# A nanobody against a DUF971 family protein

The surface this nanobody covers is formed mainly by two stretches of strand, where hydrophobic side chains lie among charged ones and backbone groups are available for hydrogen bonds. It belongs to a DUF971 family protein from Candidatus Kryptonia. All structures and binding changes here are a computational model's predictions, not laboratory observations.

Target sequence: MLCPTKIERVNDKLKFTWNDGYESVLSLKFLRDNCPCAVCSAERDESSLIKLPVSGQYEIKEINLVGNYGIQITWGDGHNTGIYDFEYLRNLKEE

Starting nanobody: EVQLVESGGGLVEAGGSLRLSCVASGLVHLILTMAWFRQVPGQEREFVSHISWIDGSTYYADSVKGRFTISRDNAKNAMYLQMNELKPDDTAVYYCAASYSWSSTLTTPEQYNFWGQGTQVTVSS

A model of the two together, with the target as the first chain:
Amino acid sequence: MLCPTKIERVNDKLKFTWNDGYESVLSLKFLRDNCPCAVCSAERDESSLIKLPVSGQYEIKEINLVGNYGIQITWGDGHNTGIYDFEYLRNLKEE
Amino acid sequence: EVQLVESGGGLVEAGGSLRLSCVASGLVHLILTMAWFRQVPGQEREFVSHISWIDGSTYYADSVKGRFTISRDNAKNAMYLQMNELKPDDTAVYYCAASYSWSSTLTTPEQYNFWGQGTQVTVSS
Repeated sequence: MLCPTKIERVNDKLKFTWNDGYESVLSLKFLRDNCPCAVCSAERDESSLIKLPVSGQYEIKEINLVGNYGIQITWGDGHNTGIYDFEYLRNLKEE
Repeated sequence: EVQLVESGGGLVEAGGSLRLSCVASGLVHLILTMAWFRQVPGQEREFVSHISWIDGSTYYADSVKGRFTISRDNAKNAMYLQMNELKPDDTAVYYCAASYSWSSTLTTPEQYNFWGQGTQVTVSS
């Protein structure tokens, strides 16, 4: 039921306008760092891992709607295995 | 369900200009890309241009770069194609298309979810 009614790019951020009137703004870096795929989630749980920057990892190459429940983002480094469902996106908080 | 309606086609002499319009209605809020394609009878639909509903970025087929300009009006859910320096080779039925995806490589008809009925553009020599 809860879903975005608009997705906009503003500089290095995506702005989501939701069907209940709520607005959220999330940086591309934050979205990538919080990719929900299994590999990214496991890497966040390994707090001792050192991660080096990858060219293009915070750039959007493609966005696809997935069913009626989420989006898939393909990043500039080719990473595209995470599906950001709308409930997950709604509950993401940057700051 | 999304419905797309094109307008603005017609007959024009070579070197002339036309402006095409496409208005989207229905469940439009998750459309991420709108595009123009064109088709000559007996040939496949050819990509012309697309524009992002996320940030307004544009992409053009090489054959129309510098002559055609795509634009949008988010408030009206409308997309436009300004066609300048028209050539007889531009003669075709022009189709509006819309997709739930965005990328710079969204240049094939199979990537688009909704289509208009088309508007004829004829360029005479």

Numbering is sequential along each chain, rather than by an antibody scheme. Initially, the binder's CDR1 touches target Thr5, Ile63 and Leu65, CDR2 meets target Glu8, Arg9 and Ile63, and CDR3 follows target Ile60 through Leu65. Each mutant is made from, and compared with, the running best, at first the starting nanobody. Residues belong to the binder unless marked as the target's.

## Mutant 1

Would you expect His29Glu/Ile54Gln to loosen the binder's hold on the target? Yes, the predicted hold loosens greatly.

His29 in CDR1 rested on target Thr5, while Ile54 in CDR2 lay against target Glu8, Arg9 and Ile63. The mutant has no reliable pose. Losing hydrophobic cover at 54 may matter, but the substitutions cannot be separated.

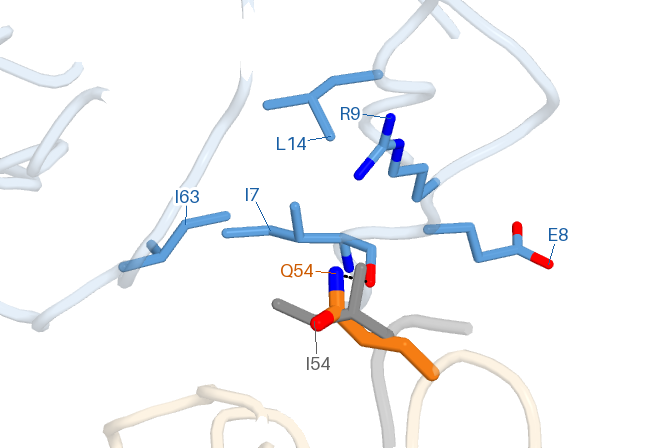
Ile54Gln beside target Ile7, Glu8, Arg9 and Ile63, with the old side chain gray, the new one orange and target residues blue. Dashes in these pictures mark polar contacts in a single prediction; only those that persist from model to model count as bonds in the text.

## Mutant 2

Were the binder to carry Leu30Asn/Ile54Thr/Tyr100Phe/Trp102Leu, how would it fare? Far worse than the running best, the model predicts.

Leu30 and Tyr100 leaned on target Leu65, and Trp102 covered target Ile60, Lys61 and Glu62. No convincing complex emerges, perhaps because all three loops give up hydrophobic surface together.

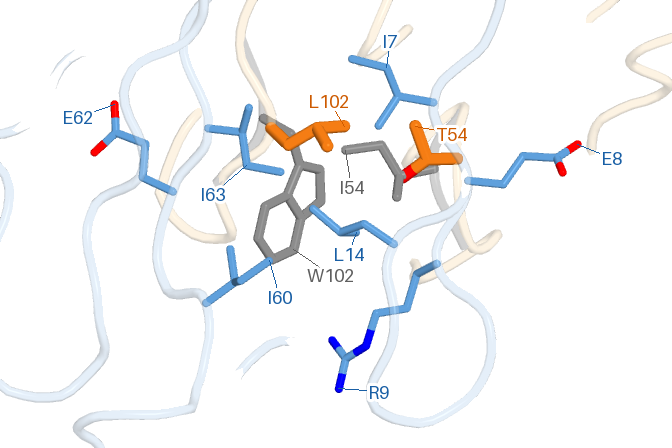
Ile54Thr and Trp102Leu laid onto the earlier pose, near target Ile7, Arg9, Ile60 and Ile63.

## Mutant 3

Is binding impaired by Leu30Asp? Yes, predicted binding is severely impaired.

This lone CDR1 substitution leaves the model unable to place the binder confidently. Leu30 touched target Leu65, and a carboxylate there would probably shed water without gaining a compensating partner.

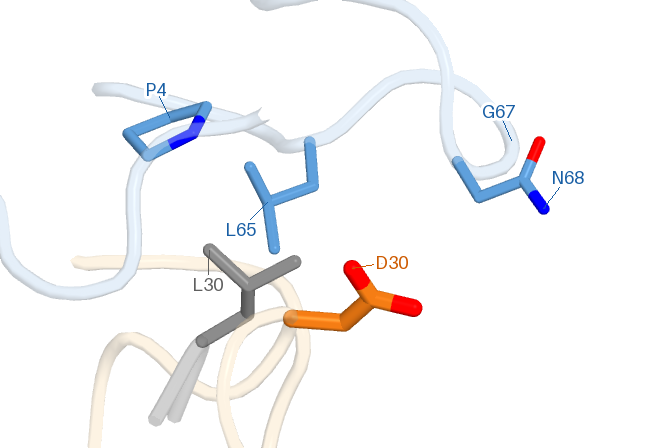
Leu30Asp near target Pro4 and Leu65.

## Mutant 4

In which direction does Ser103Lys push binding? Upward, by prediction, and this becomes the running best.

Like serine, the CDR3 lysine lies against target Glu62, where its length and positive charge plausibly suit the acidic neighbor. Elsewhere, Leu30 moves from target Leu65 to target Thr5, Lys6 and Ile7, and His29 loosens its contact with target Thr5.

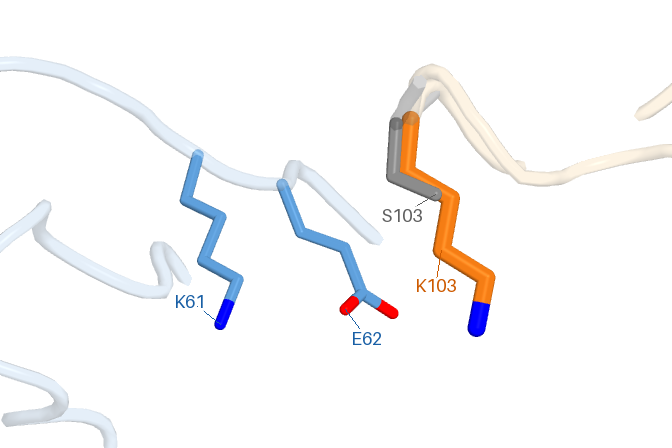
Ser103Lys beside target Lys61 and Glu62.

## Mutant 5

Is Ser101Val/Trp102Phe tolerated without loss of affinity? Yes, predicted affinity even improves, and both substitutions are kept.

Val101 trades serine's hydrogen bond with target Asn64 for simple packing. Phe102 retains the backbone bond to target Ile63 and now packs against that residue instead of target Lys61, while Lys103 forms a salt bridge with target Glu62. The smaller ring may fit better, though neither substitution is tested alone.

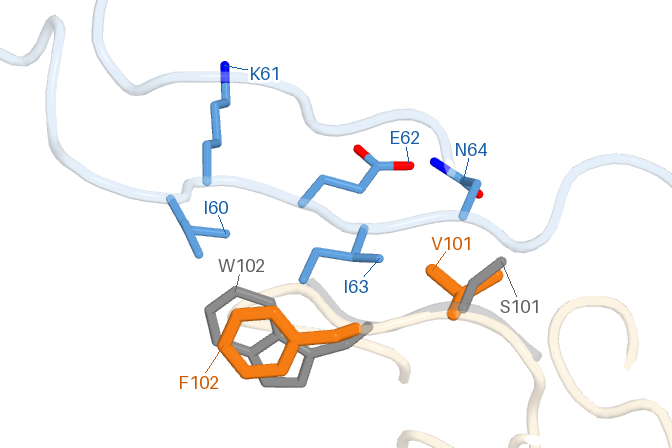
Trp102Phe and Ser101Val along target Ile60 through Asn64.

## Mutant 6

Would you expect Leu27Trp/Val28Thr to loosen the hold? No, it is predicted to tighten, giving a new running best.

Leu27 had no lasting contact, whereas Trp27 lies on target Thr5 and Lys6 and hydrogen-bonds to the backbone of that threonine. Position 28 remains peripheral. Ile31 gains a backbone bond to target Thr5, Leu32 reaches target Ile7 and Trp53 meets target Lys6, although Tyr100 loses its backbone bond to target Leu65. Tryptophan seems the likelier contributor.

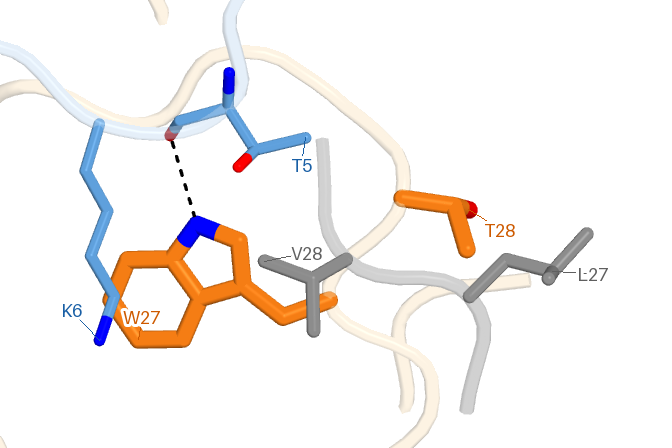
Leu27Trp and Val28Thr near target Thr5 and Lys6, with the old binder laid onto the new pose.

## Mutant 7

How would a binder carrying Trp53Asp/Ile54Thr compare with the running best? It would likely bind far worse.

Asp53 leaves target Lys6 and only grazes target Ile7 and Glu8, whose charge may repel it. Thr54 keeps the backbone bond to target Arg9 but swaps packing for a hydrogen bond to target Ile7's backbone. Trp27 also loses its contacts, suggesting the disturbance spreads from CDR2 to CDR1.

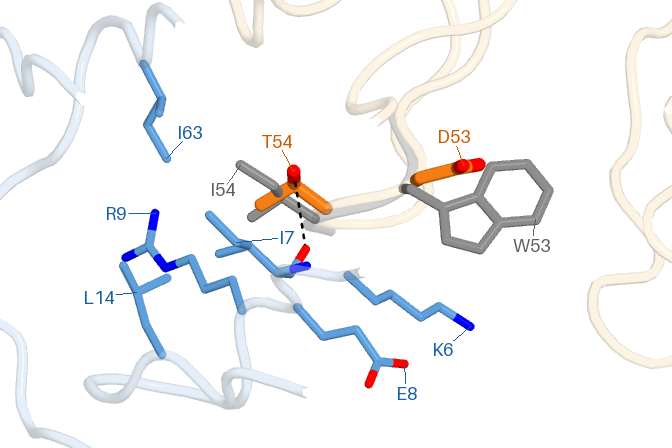
Ile54Thr and Trp53Asp beside target Lys6 through Arg9.

## Mutant 8

Does Trp27Leu/Lys103Arg impair binding? Yes, according to the prediction.

Arg103 forms a salt bridge with target Glu62, but Leu27 gives up tryptophan's contacts with target Thr5 and Lys6, and Ile31 loses its backbone bond. The loss probably originates in CDR1, though arginine's own effect is unknown.

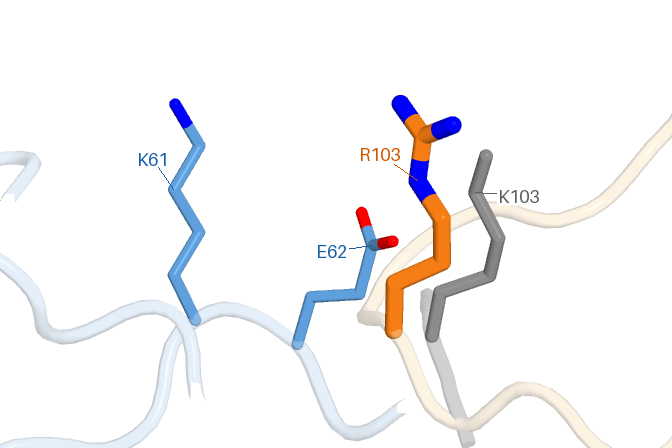
Lys103Arg beside target Lys61 and Glu62.

## Mutant 9

Which way does Leu30Met push binding? Sharply downward, in the model.

Leu30 sat against target Pro4, Thr5 and Ile7. Methionine exchanges target Thr5 for target Leu65, and Trp27 loses its grip. Hydrophobicity alone appears insufficient here: the longer, unbranched chain may shift CDR1.

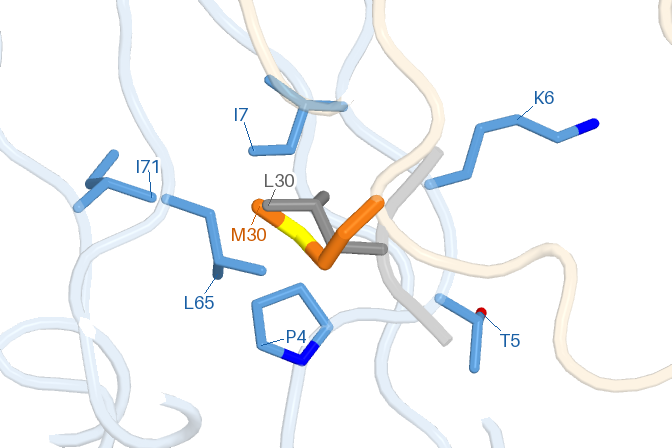
Leu30Met among target Pro4, Thr5, Ile7 and Leu65.

## Mutant 10

Can His29Ser/Phe102Leu be tolerated without loss of affinity? No, some predicted affinity is lost.

Position 29 hardly touches the target either way. Phe102 spanned target Ile60 through Ile63, but leucine holds only the last of these, suggesting that the ring's breadth matters. Ile31's backbone bond and Trp53's contact with target Lys6 also disappear.

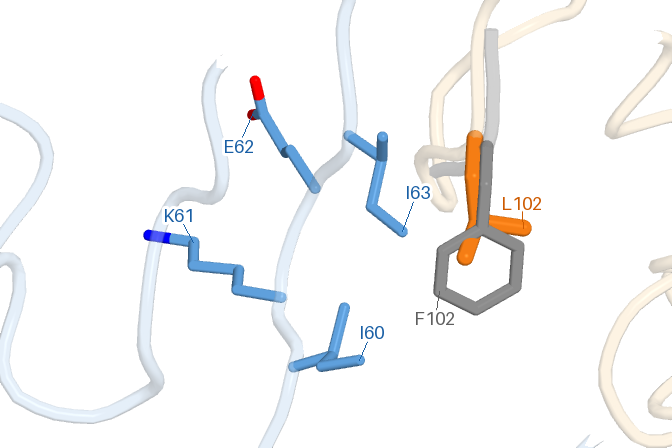
Phe102Leu beside target Ile60 through Ile63.

## Mutant 11

Would you expect Leu30Asn/Asp55Asn/Val101Pro/Phe102Pro to loosen the hold? Yes, the computed loss is large.

No dependable pose remains. Asp55 and Val101 were marginal contacts, but Asn30 puts a polar group in a hydrophobic spot. Pro102 lacks both the aromatic ring and a backbone NH for pairing with target Ile63. Either could explain the result.

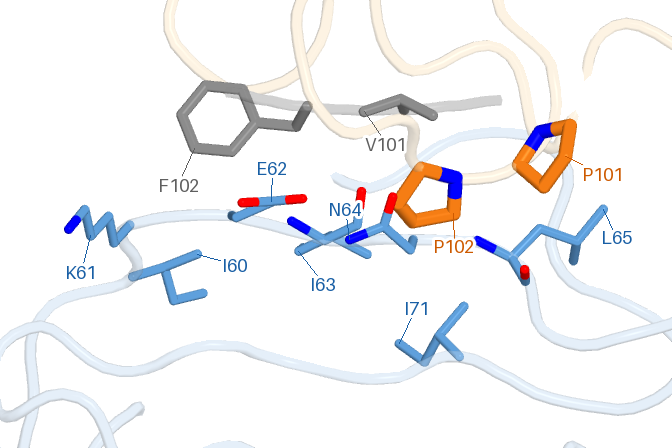
Phe102Pro and Val101Pro laid onto the earlier pose, along target Ile60 through Leu65.

## Mutant 12

Were the binder to carry Ile54Val/Val101Leu, how would it fare? Likely on par with the running best, which stays in place.

Val54 keeps the backbone bond to target Arg9 but loses packing on target Ile7 and Arg9, while Leu101 settles against target Asn64. The effects may be small, or may cancel.

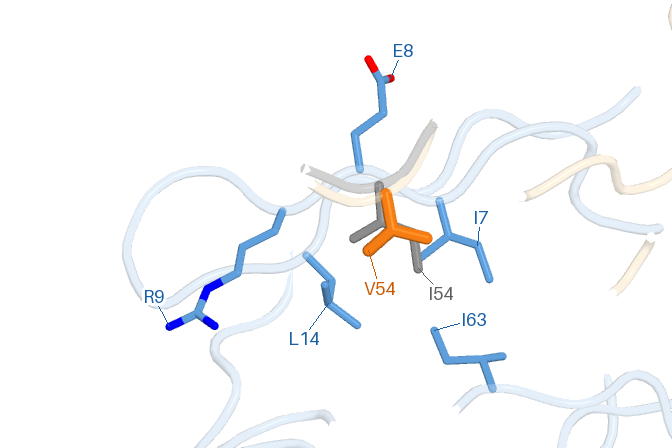
Ile54Val near target Ile7, Arg9 and Ile63.

## Mutant 13

Is binding impaired by His29Thr/Leu30Ile? No, predicted binding is preserved, though without a gain to carry forward.

Thr29 stays at the fringe. Ile30 retains target Pro4 and Ile7 and exchanges target Thr5 for target Leu65. Methionine touched the same residues, but here Trp27 stays put, perhaps because isoleucine is branched and compact like leucine.

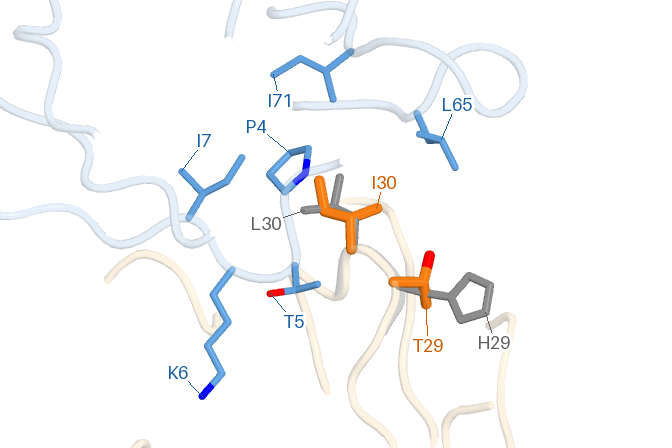
Leu30Ile and His29Thr near target Pro4, Thr5, Ile7 and Leu65.

## Mutant 14

In which direction does Trp53Tyr/Tyr100His push binding? Neither way: the prediction stays about level, and the running best stands.

Tyr53 leaves target Lys6 and merely brushes target Ile7 and Glu8, so tryptophan's contact seems dispensable. His100 rests on target Leu65 as tyrosine did.

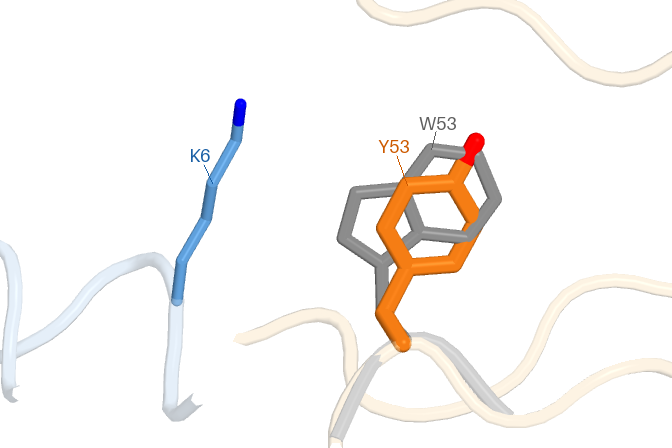
Trp53Tyr beside target Lys6.

## Mutant 15

Is Trp27Phe/Tyr100Trp tolerated without loss of affinity? No, predicted affinity falls.

Trp100 still meets target Leu65. Phe27 touches target Thr5 but loses target Lys6 and, lacking the indole NH, the hydrogen bond. Framework Asn74 also loses its bond to target Lys6. This suggests that position 27 needs more than an aromatic ring, although Trp100 may share the blame.

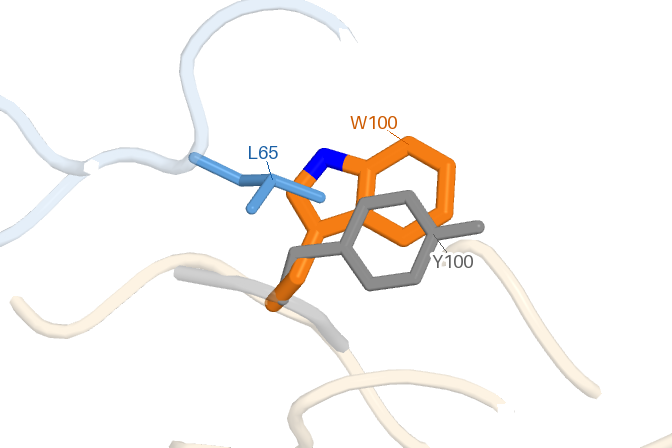
Tyr100Trp beside target Leu65.

## Mutant 16

Would you expect Leu30Val/Lys103His to loosen the hold? Yes, the modelled hold is far looser.

The shorter Val30 no longer reaches target Pro4, Trp27 loses its packing, and Ile31 loses its backbone bond. His103 still touches target Glu62 but is mostly uncharged at neutral pH. Both substitutions could contribute, despite added contacts from Ile54 and Tyr100.

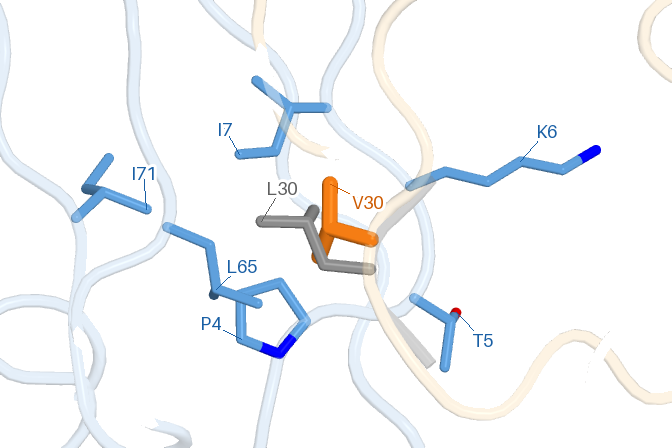
Leu30Val near target Pro4, Thr5 and Ile7.

## Mutant 17

With Trp53Arg/Phe102Leu, how would the binder fare? Likely far worse than the running best.

The model finds no trustworthy placement. Leu102 again removes the ring covering target Ile60 through Ile63. The drop exceeds that of mutant 10, possibly because Arg53 brings positive charge near target Lys6.

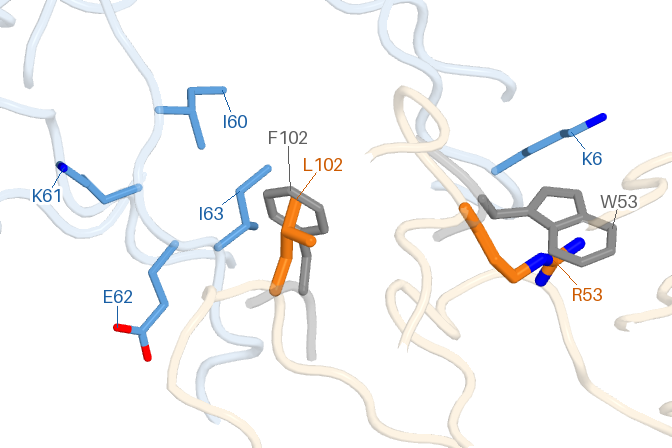
Phe102Leu and Trp53Arg with target Lys6 and Ile60 through Ile63.

## Mutant 18

Is binding impaired by His29Ser/Ile54Leu/Tyr100Pro/Thr108Ser? Not at all; predicted binding is enhanced, and all four are kept.

Leu54 retains target Ile7 and the backbone bond to target Arg9, while shifting its packing from that arginine to target Glu8 and Ile63. Pro100 still meets target Leu65 and may stiffen CDR3. Ser29 is peripheral, and position 108 makes no lasting contact. Leu54's reach is a plausible cause, but it is not isolated.

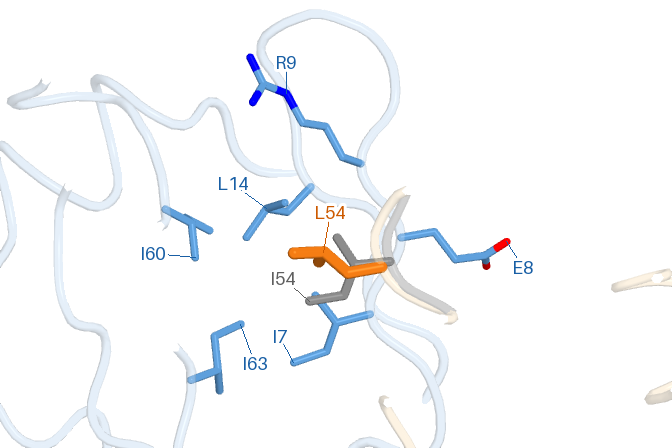
Ile54Leu among target Ile7, Glu8, Arg9 and Ile63.

## The overall best

Mutant 18 is the overall best, with a confidently modelled interface and far stronger predicted binding than the start. It carries Leu27Trp/Val28Thr/His29Ser/Ile54Leu/Tyr100Pro/Ser101Val/Trp102Phe/Ser103Lys/Thr108Ser.

Final nanobody: EVQLVESGGGLVEAGGSLRLSCVASGWTSLILTMAWFRQVPGQEREFVSHISWLDGSTYYADSVKGRFTISRDNAKNAMYLQMNELKPDDTAVYYCAASPVFKSTLTSPEQYNFWGQGTQVTVSS

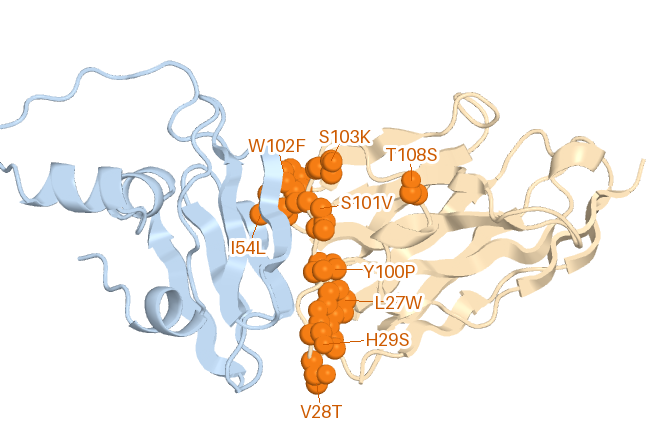
The final complex, with the target pale blue, the binder pale orange and side chains differing from the start as orange spheres.

## What this target wants

The predictions favor backbone hydrogen bonds to target Thr5, Arg9 and Ile63, made by binder positions 31, 54 and 102 and surrounded by hydrophobic packing. CDR1 does best with tryptophan at 27 against target Thr5 and Lys6, and leucine, or perhaps isoleucine, at 30 against target Pro4 and Ile7. Leu32 and Leu54 cover target Ile7 and Ile63, while framework Asn74 and Asn77 hydrogen-bond to target Lys6. In CDR3, the model favors phenylalanine at 102 across target Ile60 through Ile63, and lysine at 103 beside target Glu62. Positions 29, 100 and 101 appear more forgiving.

The clearest things to avoid are aspartate and methionine at 30, each predicted to be very costly alone. On less direct evidence from combined substitutions, the predictions also disfavor asparagine or valine at 30, smaller residues at 27, charge at 53, polar side chains at 54 and loss of the aromatic ring at 102.